# Side-chain preferences of a minibinder against FliJ

The target is the flagellar protein FliJ from Spirochaetales.

Target sequence: MKRFSFNLEKVLTLRKFAEQEAKIELGRAVGVLSEIERHIVSVAQERFIAASNQFSPENSAAMIQQYMFYLLRLDATRDQLLKDAAQAELKVEQAREVFLEASRDRKVLDKLKEKRAAEYRKEMLDAEGKALDDIASGRLARQLADA

Starting minibinder: MEELKKKINGHLEQLGDSLEWVIDIAKYTGKTSDSIVDNVLEKLADLVMDDLRKEVKKHAKDEGLTPEEAEELLKILEKEVRKQLKNAKKELKK

Structure prediction before any mutation:
């Protein structure tokens, strides 16, 4: 009982799947970048705590030196995480471009399907309007005959 | 009040030092994306503000603060956090 049929429906379905897969990948890439950014924040907090404790009165000279090495390691970790974030940002931009292209490709077919559906609907409304005009004319003729 | 004030000052000092620490390498190298650094600075500020809200909520009753006074304190603290964040972003662009 399907009176409207879109001849590119299978292609539209495939483009919808491609768009959804691209959207999922964009979300994954954004999640990776966001996690790296949170990791930098965590390392910044660790660094502040360690720097605040380095010269506590109870620390031996060996402990002060251990804090120094730990602070240097946190600095190197920050540097690596910023590099990792830059790489993750490139992946986000690549995924965004893929998604936008897939979305545009899908929208082209959606618009074509909407156009075909509107044409079919106009044909059905024109046919219904004629049928209703015929009914109304019959009713009016009866009313005038009865008057 | 002096315990709450001490904890607040500690969190604000942590914010300032952490913001500076992130900016130092970004300014020096010039290779880090401005958007990544901005996002990290924003996350640092949000984290510190969350910690400040917890400290005020935890200690407001013991310090004799009304809900209205606690809310006003948090507005003042948020303004200070945003000032430090703005100064850090300005320093980044020098």
């Amino acid at each position: 009982m399907k009176r409207f049929s879109f001849n590119l429906e299978k292609v539209l379905t495939l483009r919808k799947f491609a768009e959804q897969e691209a959207k999922i990948e964009l979300g994954r890439a954004v999640g990776v970048l966001s996690e790296i950014e949170r990791h930098i924040v965590s390392v910044a907090q660790e660094r502040f705590i360690a720097a605040s404790n380095q010269f506590s009165p109870e620390n031996s000279a060996a402990m002060i030196q251990q804090y120094m090495f730990y602070l240097l390691r946190l600095d190197a970790t920050r540097d690596q995480l910023l590099k990792d974030a830059a790489q993750a940002e490139l992946k986000v931009e690549q995924a965004r471009e893929v998604f936008l292209e897939a979305s545009r490709d899908r929208k082209v077919l959606d618009k074509l399907k909407e156009k075909r559906a509107a044409e079919y609907r106009k044909e059905m409304l024109d046919a219904e309007g004629k049928a209703l005009d015929d009914i109304a004319s019959g009713r009016l003729a009866r009313q005038l005959a009865d008057a | 009040m002096e315990e709450l004030k001490k904890k607040i000052n500690g969190h604000l000092e942590q914010l300032g030092d952490s913001l500076e620490w992130v900016i130092d390498i970004a300014k020096y190298t010039g290779k880090t994306s401005d958007s990544i650094v901005d996002n990290v600075l924003e996350k640092l500020a949000d984290l510190v503000m969350d910690d400040l809200r917890k400290e005020v909520k935890k200690h407001a009753k013991d310090e004799g603060l009304t809900p209205e006074e606690a809310e006003e304190l948090l507005k003042i603290l948020e303004k200070e956090v945003r000032k430090q964040l703005k100064n850090a972003k300005k320093e980044l662009k020098k």

All structures and binding effects described here are computed, not measured, and may be mistaken.

## Helix 1 and the surface around target Ile40

The first variant, His11Met + Ser18Thr + Thr29Ile, alters the binder's helix 1, where His11 and Thr29 lack stable contacts and Ser18 grazes target Ala44 and Phe48. It is a much better predicted binder and becomes the working design. The pose shifts: Met11 brushes target Phe48, Thr18 rests on Ala44, and Ile29 lies against Leu82 and Lys83. Added nonpolar contact plausibly helps, though no mutation can be credited alone.

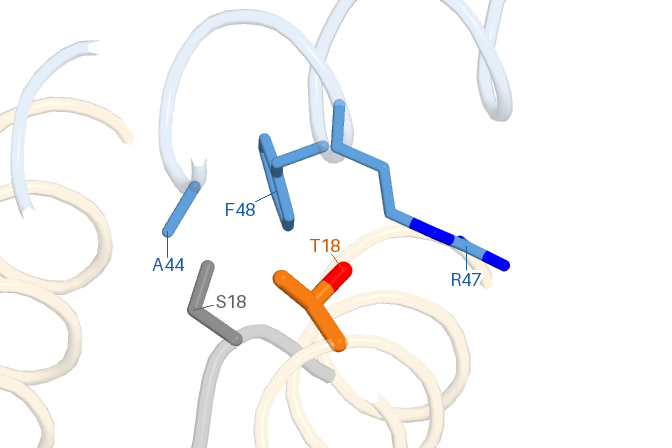
Ser18Thr beside target Ala44, Arg47 and Phe48, with the old side chain gray, the new one orange and target residues blue. The close-ups each come from a single predicted structure, whose polar contacts are dashed; the discussion ignores those that don't recur across predictions.

In Leu15Phe + Ser33Met + Val40Phe, the original leucine skims target Phe48, the loop serine makes a backbone hydrogen bond with target Glu89, and the helix 2 valine meets target Ile40 and Val41. Predicted binding is far weaker, and no reliable pose emerges. An aromatic ring may be too large for position 40.

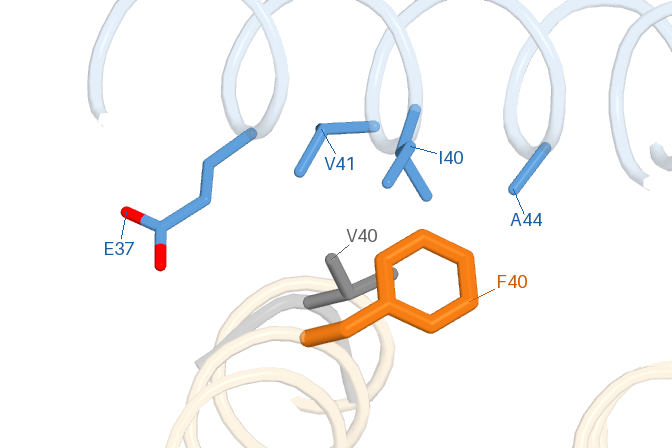
Val40Phe with target Glu37, Ile40, Val41 and Ala44.

Leu15Phe + Asp34His + Val40Met revisits two of these sites and replaces a helix 2 aspartate that lightly touches target Glu89. The modelled interface deteriorates sharply, leaving the binder's placement uncertain. Position 40 may prefer a compact, branched side chain, but the shared Leu15Phe could also contribute.

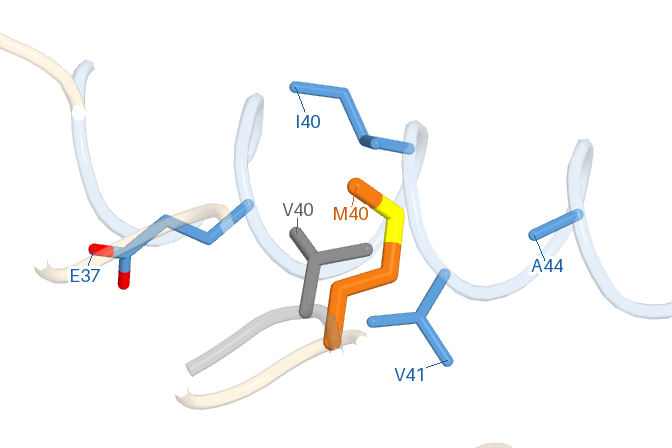
Val40Met with target Glu37, Ile40, Val41 and Ala44.

## The connecting loop and its flanking helices

Ala26Ile + Ile29Phe + Ile36Ala + Leu44Arg spans both binder helices. Ala26 grazes target Leu82, Ile29 covers Leu82 and Lys83, Ile36 contacts Leu33, Glu37, Ala85 and Glu89, and Leu44 sits on Ala44. The combination is predicted to be strongly deleterious and yields no dependable complex. Crowding near target Leu82, a cavity at binder position 36 and charge on a nonpolar patch are all possible causes.

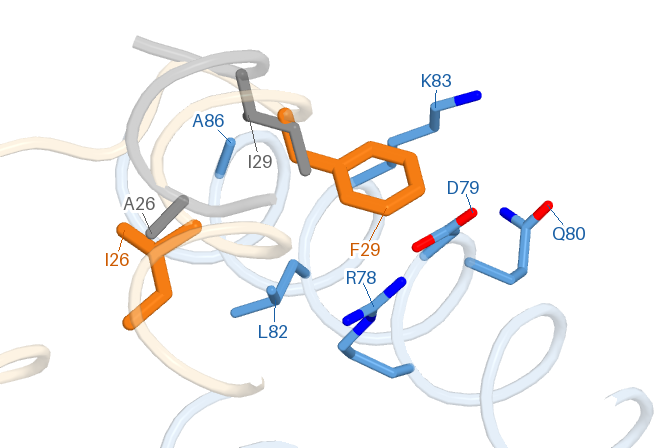
Ile29Phe and Ala26Ile, overlaid on the earlier pose, near target Asp79, Leu82, Lys83 and Ala86.

With Leu15Phe + Thr32Ala + Leu47Val, the replaced residues are the leucine near target Phe48, a loop threonine skimming target Ala86 and Glu89, and a helix 2 leucine against target Gln45. This variant is a poorer predicted binder. Phe15 still only brushes Phe48, Ala32 grazes Glu89, and Val47 keeps Gln45. Binder Ser33 and Ser35 lose their hydrogen bonds to Glu89, perhaps because the loop settles differently.

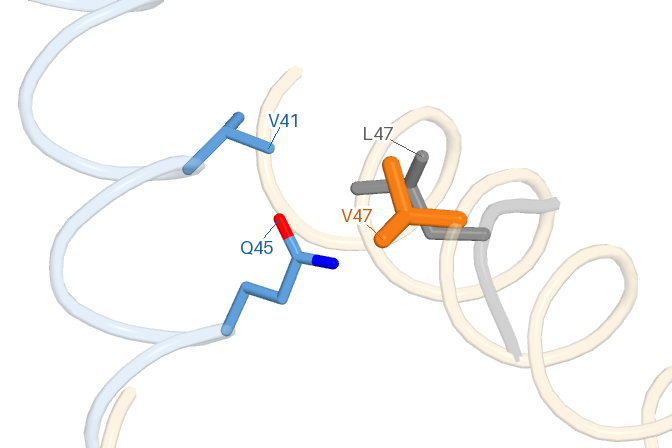
Leu47Val beside target Val41 and Gln45.

Trp21Tyr + Ser35Gln + Leu44Tyr replaces a helix 1 tryptophan that lies among target Val43, Ala44, Arg47, Leu74 and Arg78, hydrogen bonding to Asp75 and, through backbone, Arg78. Binder Ser35 bonds to Glu89, and Leu44 touches Ala44. The mutations are predicted to diminish binding greatly, and no pose is trustworthy. Tyrosine probably cannot reproduce the indole's breadth and bonding geometry, although the other changes may matter too.

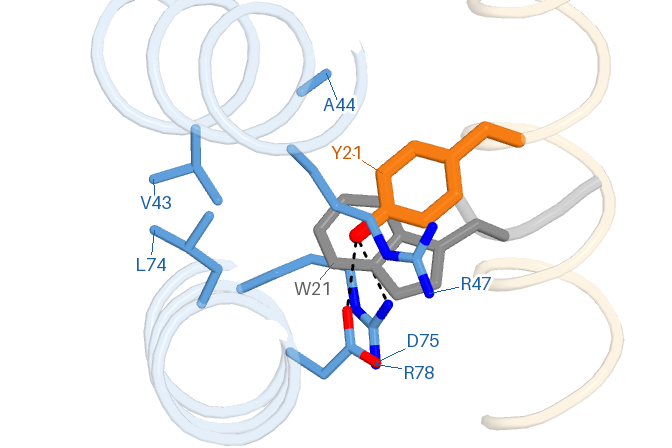
Trp21Tyr among target Val43, Ala44, Arg47, Leu74, Asp75 and Arg78.

Ile29Arg + Ile36Met + Leu47Val + Asp51Ser changes the isoleucines facing target Leu82 and Ala85, the leucine on target Gln45, and a helix 2 aspartate just reaching target Phe48. Predicted binding is much weaker. Arg29 brings positive charge close to target Lys83, a likely repulsion. Met36 gives up target Leu33 and Ala85, while Val47 and Ser51 retain their predecessors' partners.

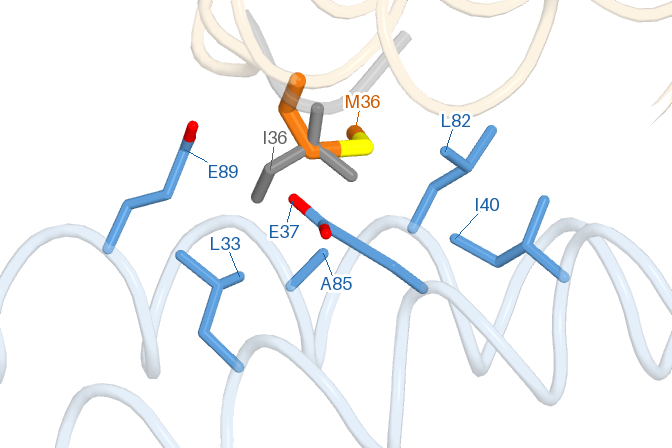
Ile36Met with target Leu33, Glu37, Ala85 and Glu89.

Ala26Asn + Ile29Met + Ser35Val + Val40Ile concerns binder residues that respectively graze target Leu82, cover Leu82 and Lys83, bond to Glu89, and meet Ile40 and Val41. The modelled interface deteriorates severely. Asn26 and Val35 make no lasting contact, Met29 trades Lys83 for Ala86, and position 40 keeps its partners. Binder Lys43 also loses its salt bridge to target Glu37, so lost polar contacts may explain part of the decline.

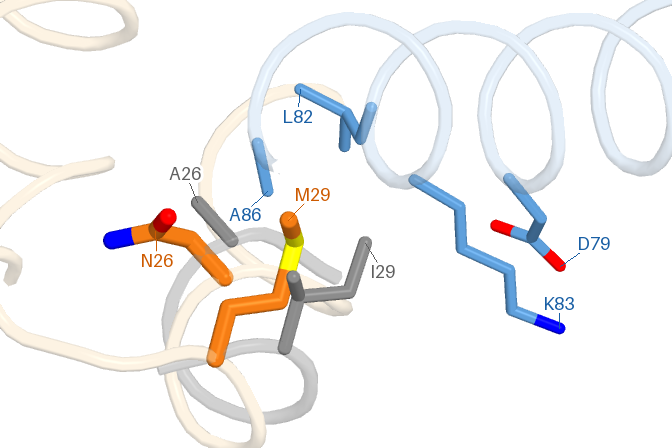
Ile29Met and Ala26Asn near target Asp79, Leu82, Lys83 and Ala86.

## The helix faces around target Ala44

Leu15Ile + Leu44Arg + Leu47Asn exchanges binder leucines that touch target Phe48, Ala44 and Gln45, respectively. The result is a far poorer predicted binder with no settled pose. Polar groups at positions 44 and 47 probably strip helix 2 of useful hydrophobic surface.

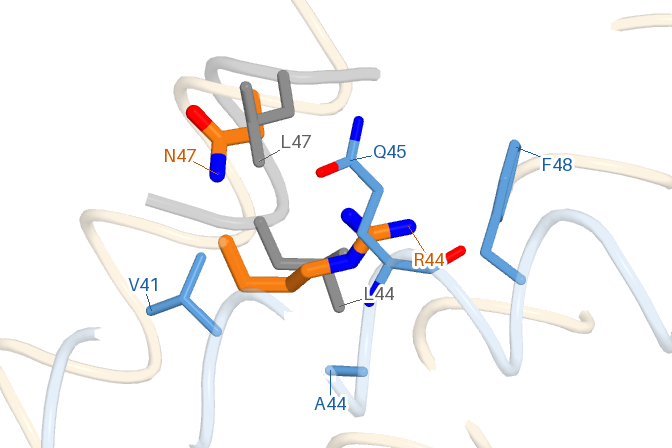
Leu44Arg and Leu47Asn, overlaid on the earlier pose, beside target Val41, Ala44, Gln45 and Phe48.

In Val22Thr + Ile25Leu + Val40Thr, the helix 1 valine skims target Ala44 and Leu82, the isoleucine contacts Arg78, Asp79 and Leu82, and the helix 2 valine meets Ile40 and Val41. The set is predicted to be highly deleterious, and the binder cannot be placed reliably. Threonine preserves valine's shape but introduces a hydroxyl, which may be costly to bury.

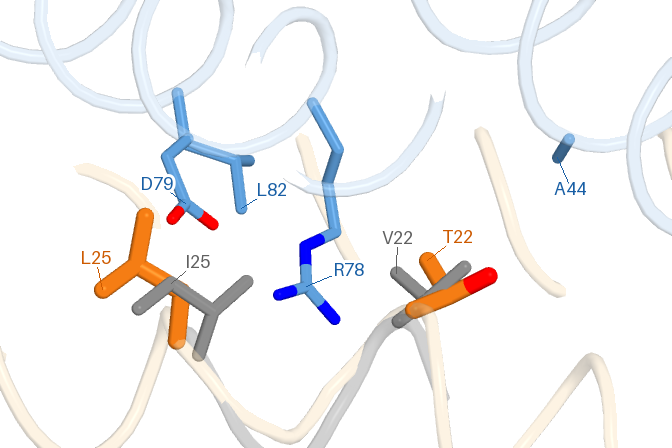
Ile25Leu and Val22Thr with target Ala44, Arg78, Asp79 and Leu82.

Met11Tyr + Thr18Val + Leu44Gln alters a methionine brushing target Phe48 and two residues resting on target Ala44. Predicted binding is again far weaker, without a credible pose. Every replacement of binder Leu44 has ended this way, suggesting a need for an aliphatic side chain, though none was tested alone.

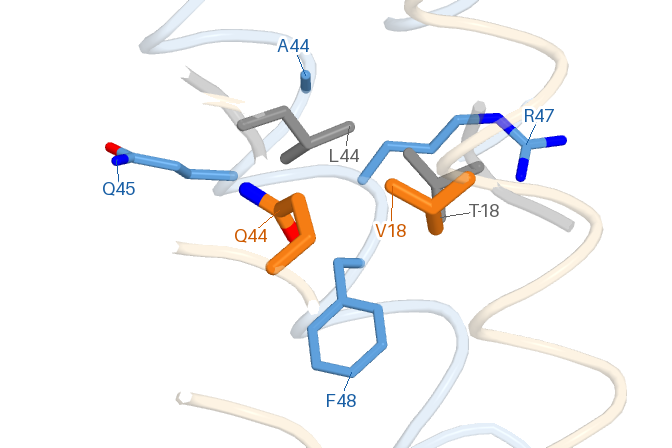
Thr18Val and Leu44Gln around target Ala44, Gln45, Arg47 and Phe48.

## The edges of the interface

Gly10His + Ile25Gln + Val40Ile + Asp51Glu begins from a helix 1 glycine without stable contacts, the isoleucine against target Arg78, Asp79 and Leu82, the valine on target Ile40 and Val41, and the aspartate grazing target Phe48. The modelled interface improves, and this becomes the working design. His10 bonds to the backbone of target Ala51 and touches Ser52. Gln25 keeps its neighbours while adding a hydrogen bond to Asp79, binder Ile40 retains the valine's partners, and Glu51 lies against Phe48. The new hydrogen bonds plausibly contribute, and the gain comes despite binder Ser35 releasing Glu89.

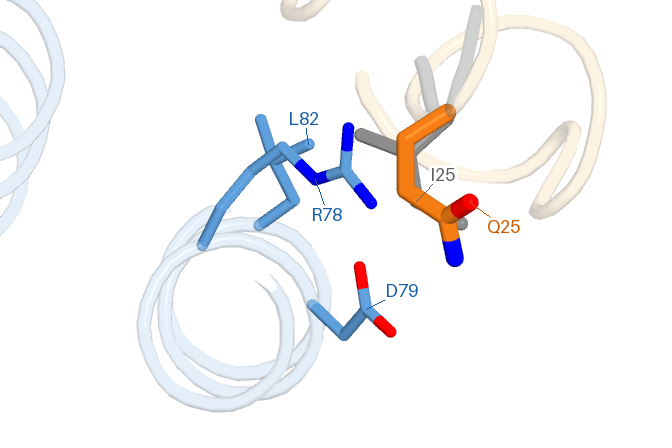
Ile25Gln beside target Arg78, Asp79 and Leu82.

Lys7Gln + Thr32Val + Leu47Phe + Val48Ala follows. Binder Lys7 hydrogen bonds to target Asn53 and the Ser52 backbone, Thr32 bonds to the Leu82 backbone, Leu47 contacts Val41 and Gln45, and Val48 touches Phe48. The combination is predicted to be neutral and is not adopted. Gln7 and Val32 lose those bonds, while Phe47 spreads over target Gln45, Phe48 and Ile49, and Ala48 still meets Phe48. Extra packing may offset the polar losses.

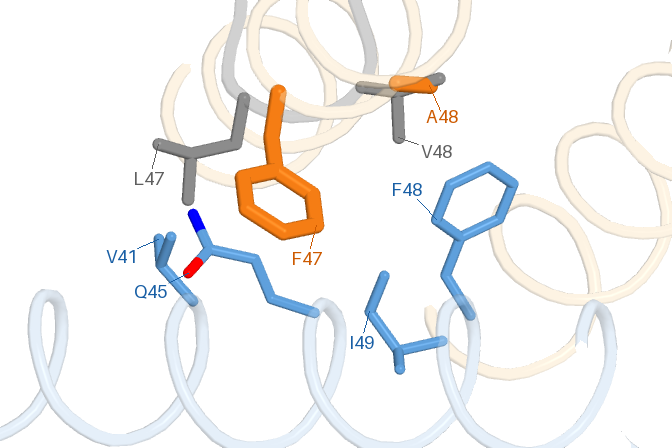
Leu47Phe and Val48Ala with target Val41, Gln45, Phe48 and Ile49.

Asp17Ser + Ile29Leu + Val48Ala replaces a helix 1 aspartate grazing target Arg47, the isoleucine on target Leu82 and Lys83, and the valine on target Phe48. Predicted binding is essentially unchanged, so the working design stands. Ser17 hydrogen bonds to Arg47, and Leu29 and Ala48 preserve the existing contacts, suggesting that both sites tolerate modest aliphatic substitutions.

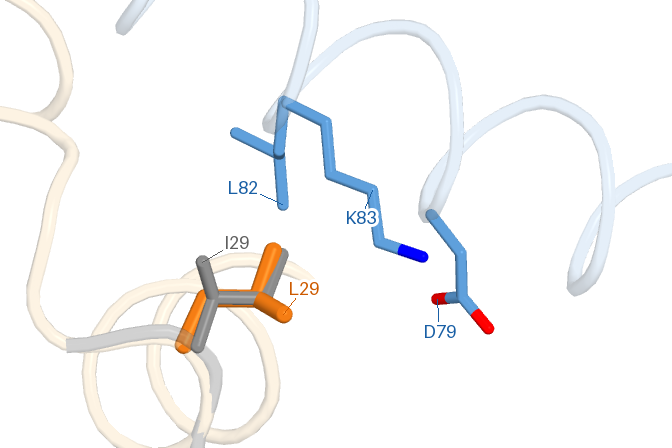
Ile29Leu near target Asp79, Leu82 and Lys83.

In Met1Ser + Leu19Met + Ile36Leu, neither the N-terminal methionine nor the helix 1 leucine holds a target contact, while the isoleucine meets target Leu33, Glu37, Ala85 and Glu89. The variant is predicted to boost binding and becomes the working design. Ser1 and Met19 remain out of contact, and Leu36 keeps only Glu37 and Glu89, so these contacts do not explain the gain. A small repositioning may, since binder Gln14 and Thr18 now engage target Arg47.

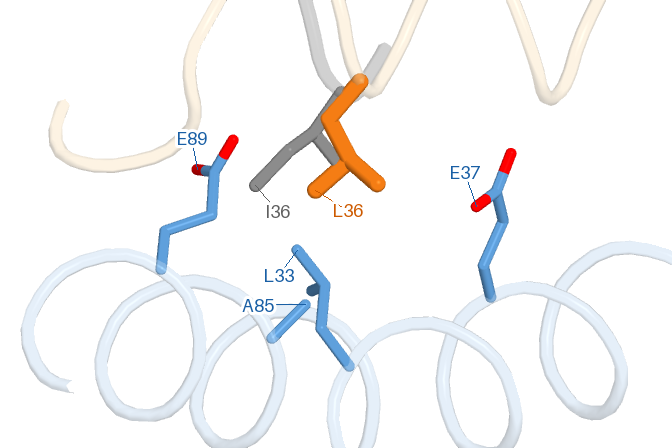
Ile36Leu with target Leu33, Glu37, Ala85 and Glu89.

Gln25Tyr + Leu36Arg + Lys43Met replaces the glutamine bonded to target Asp79, the leucine against target Glu37 and Glu89, and a helix 2 lysine that pairs with Glu37 and touches Val41. It is a much poorer predicted binder. Tyr25 leaves Arg78 and Asp79 to lie against target Ile40, Leu82 and Ala85. Arg36 takes over the Glu37 salt bridge, and Met43 keeps only Val41. Binder His10 and Gln14 lose hydrogen bonds, suggesting that the bulkier residues displace helix 1.

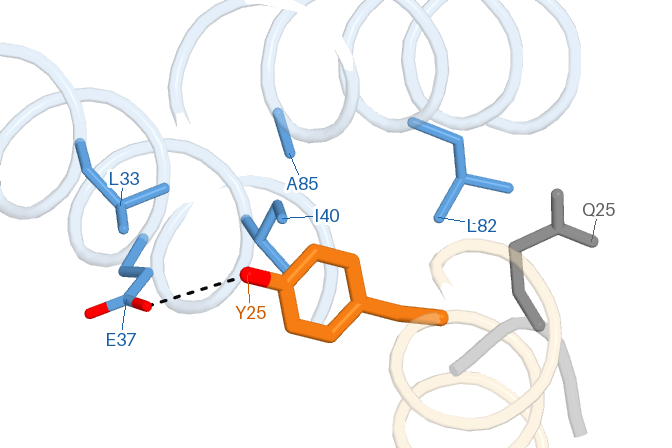
Gln25Tyr, with the old binder overlaid on the new pose, near target Ile40, Leu82 and Ala85.

## The interface as a whole

The best design carries Met1Ser + Gly10His + His11Met + Ser18Thr + Leu19Met + Ile25Gln + Thr29Ile + Ile36Leu + Val40Ile + Asp51Glu. It is a far better predicted binder than the starting design, with a confidently modelled interface.

Final sequence: SEELKKKINHMLEQLGDTMEWVIDQAKYIGKTSDSLVDNILEKLADLVMDELRKEVKKHAKDEGLTPEEAEELLKILEKEVRKQLKNAKKELKK

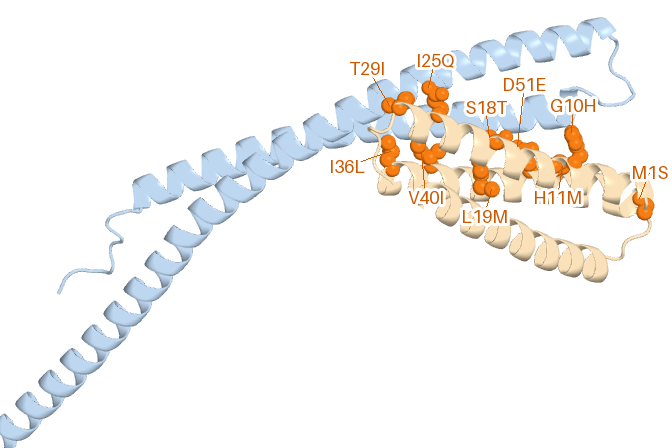
The final complex, with the target pale blue, the binder pale orange and side chains that differ from the start as orange spheres.

Because mutations were always combined, individual preferences remain inferences. The predictions favor a nonpolar core with well-placed polar contacts around it. On binder helix 1, this means Trp21 between target Arg47, Leu74, Asp75 and Arg78, threonine at 18 against Ala44, glutamine at 25 bonding to Asp79, and isoleucine or leucine at 29 over Leu82. Binder His10 and Gln14 supply hydrogen bonds to target Ala51, Ser52 and Arg47, while loop residue Ser33 engages Glu89.

On helix 2, they favor leucine at 36 and 44, isoleucine or valine at 40, a large hydrophobic residue at 47, and Lys43 paired with target Glu37. They disfavor positive charge beside target Lys83, polar replacements at binder positions 40, 44 and 47, and aromatic bulk at 25, 29, 40 and 44.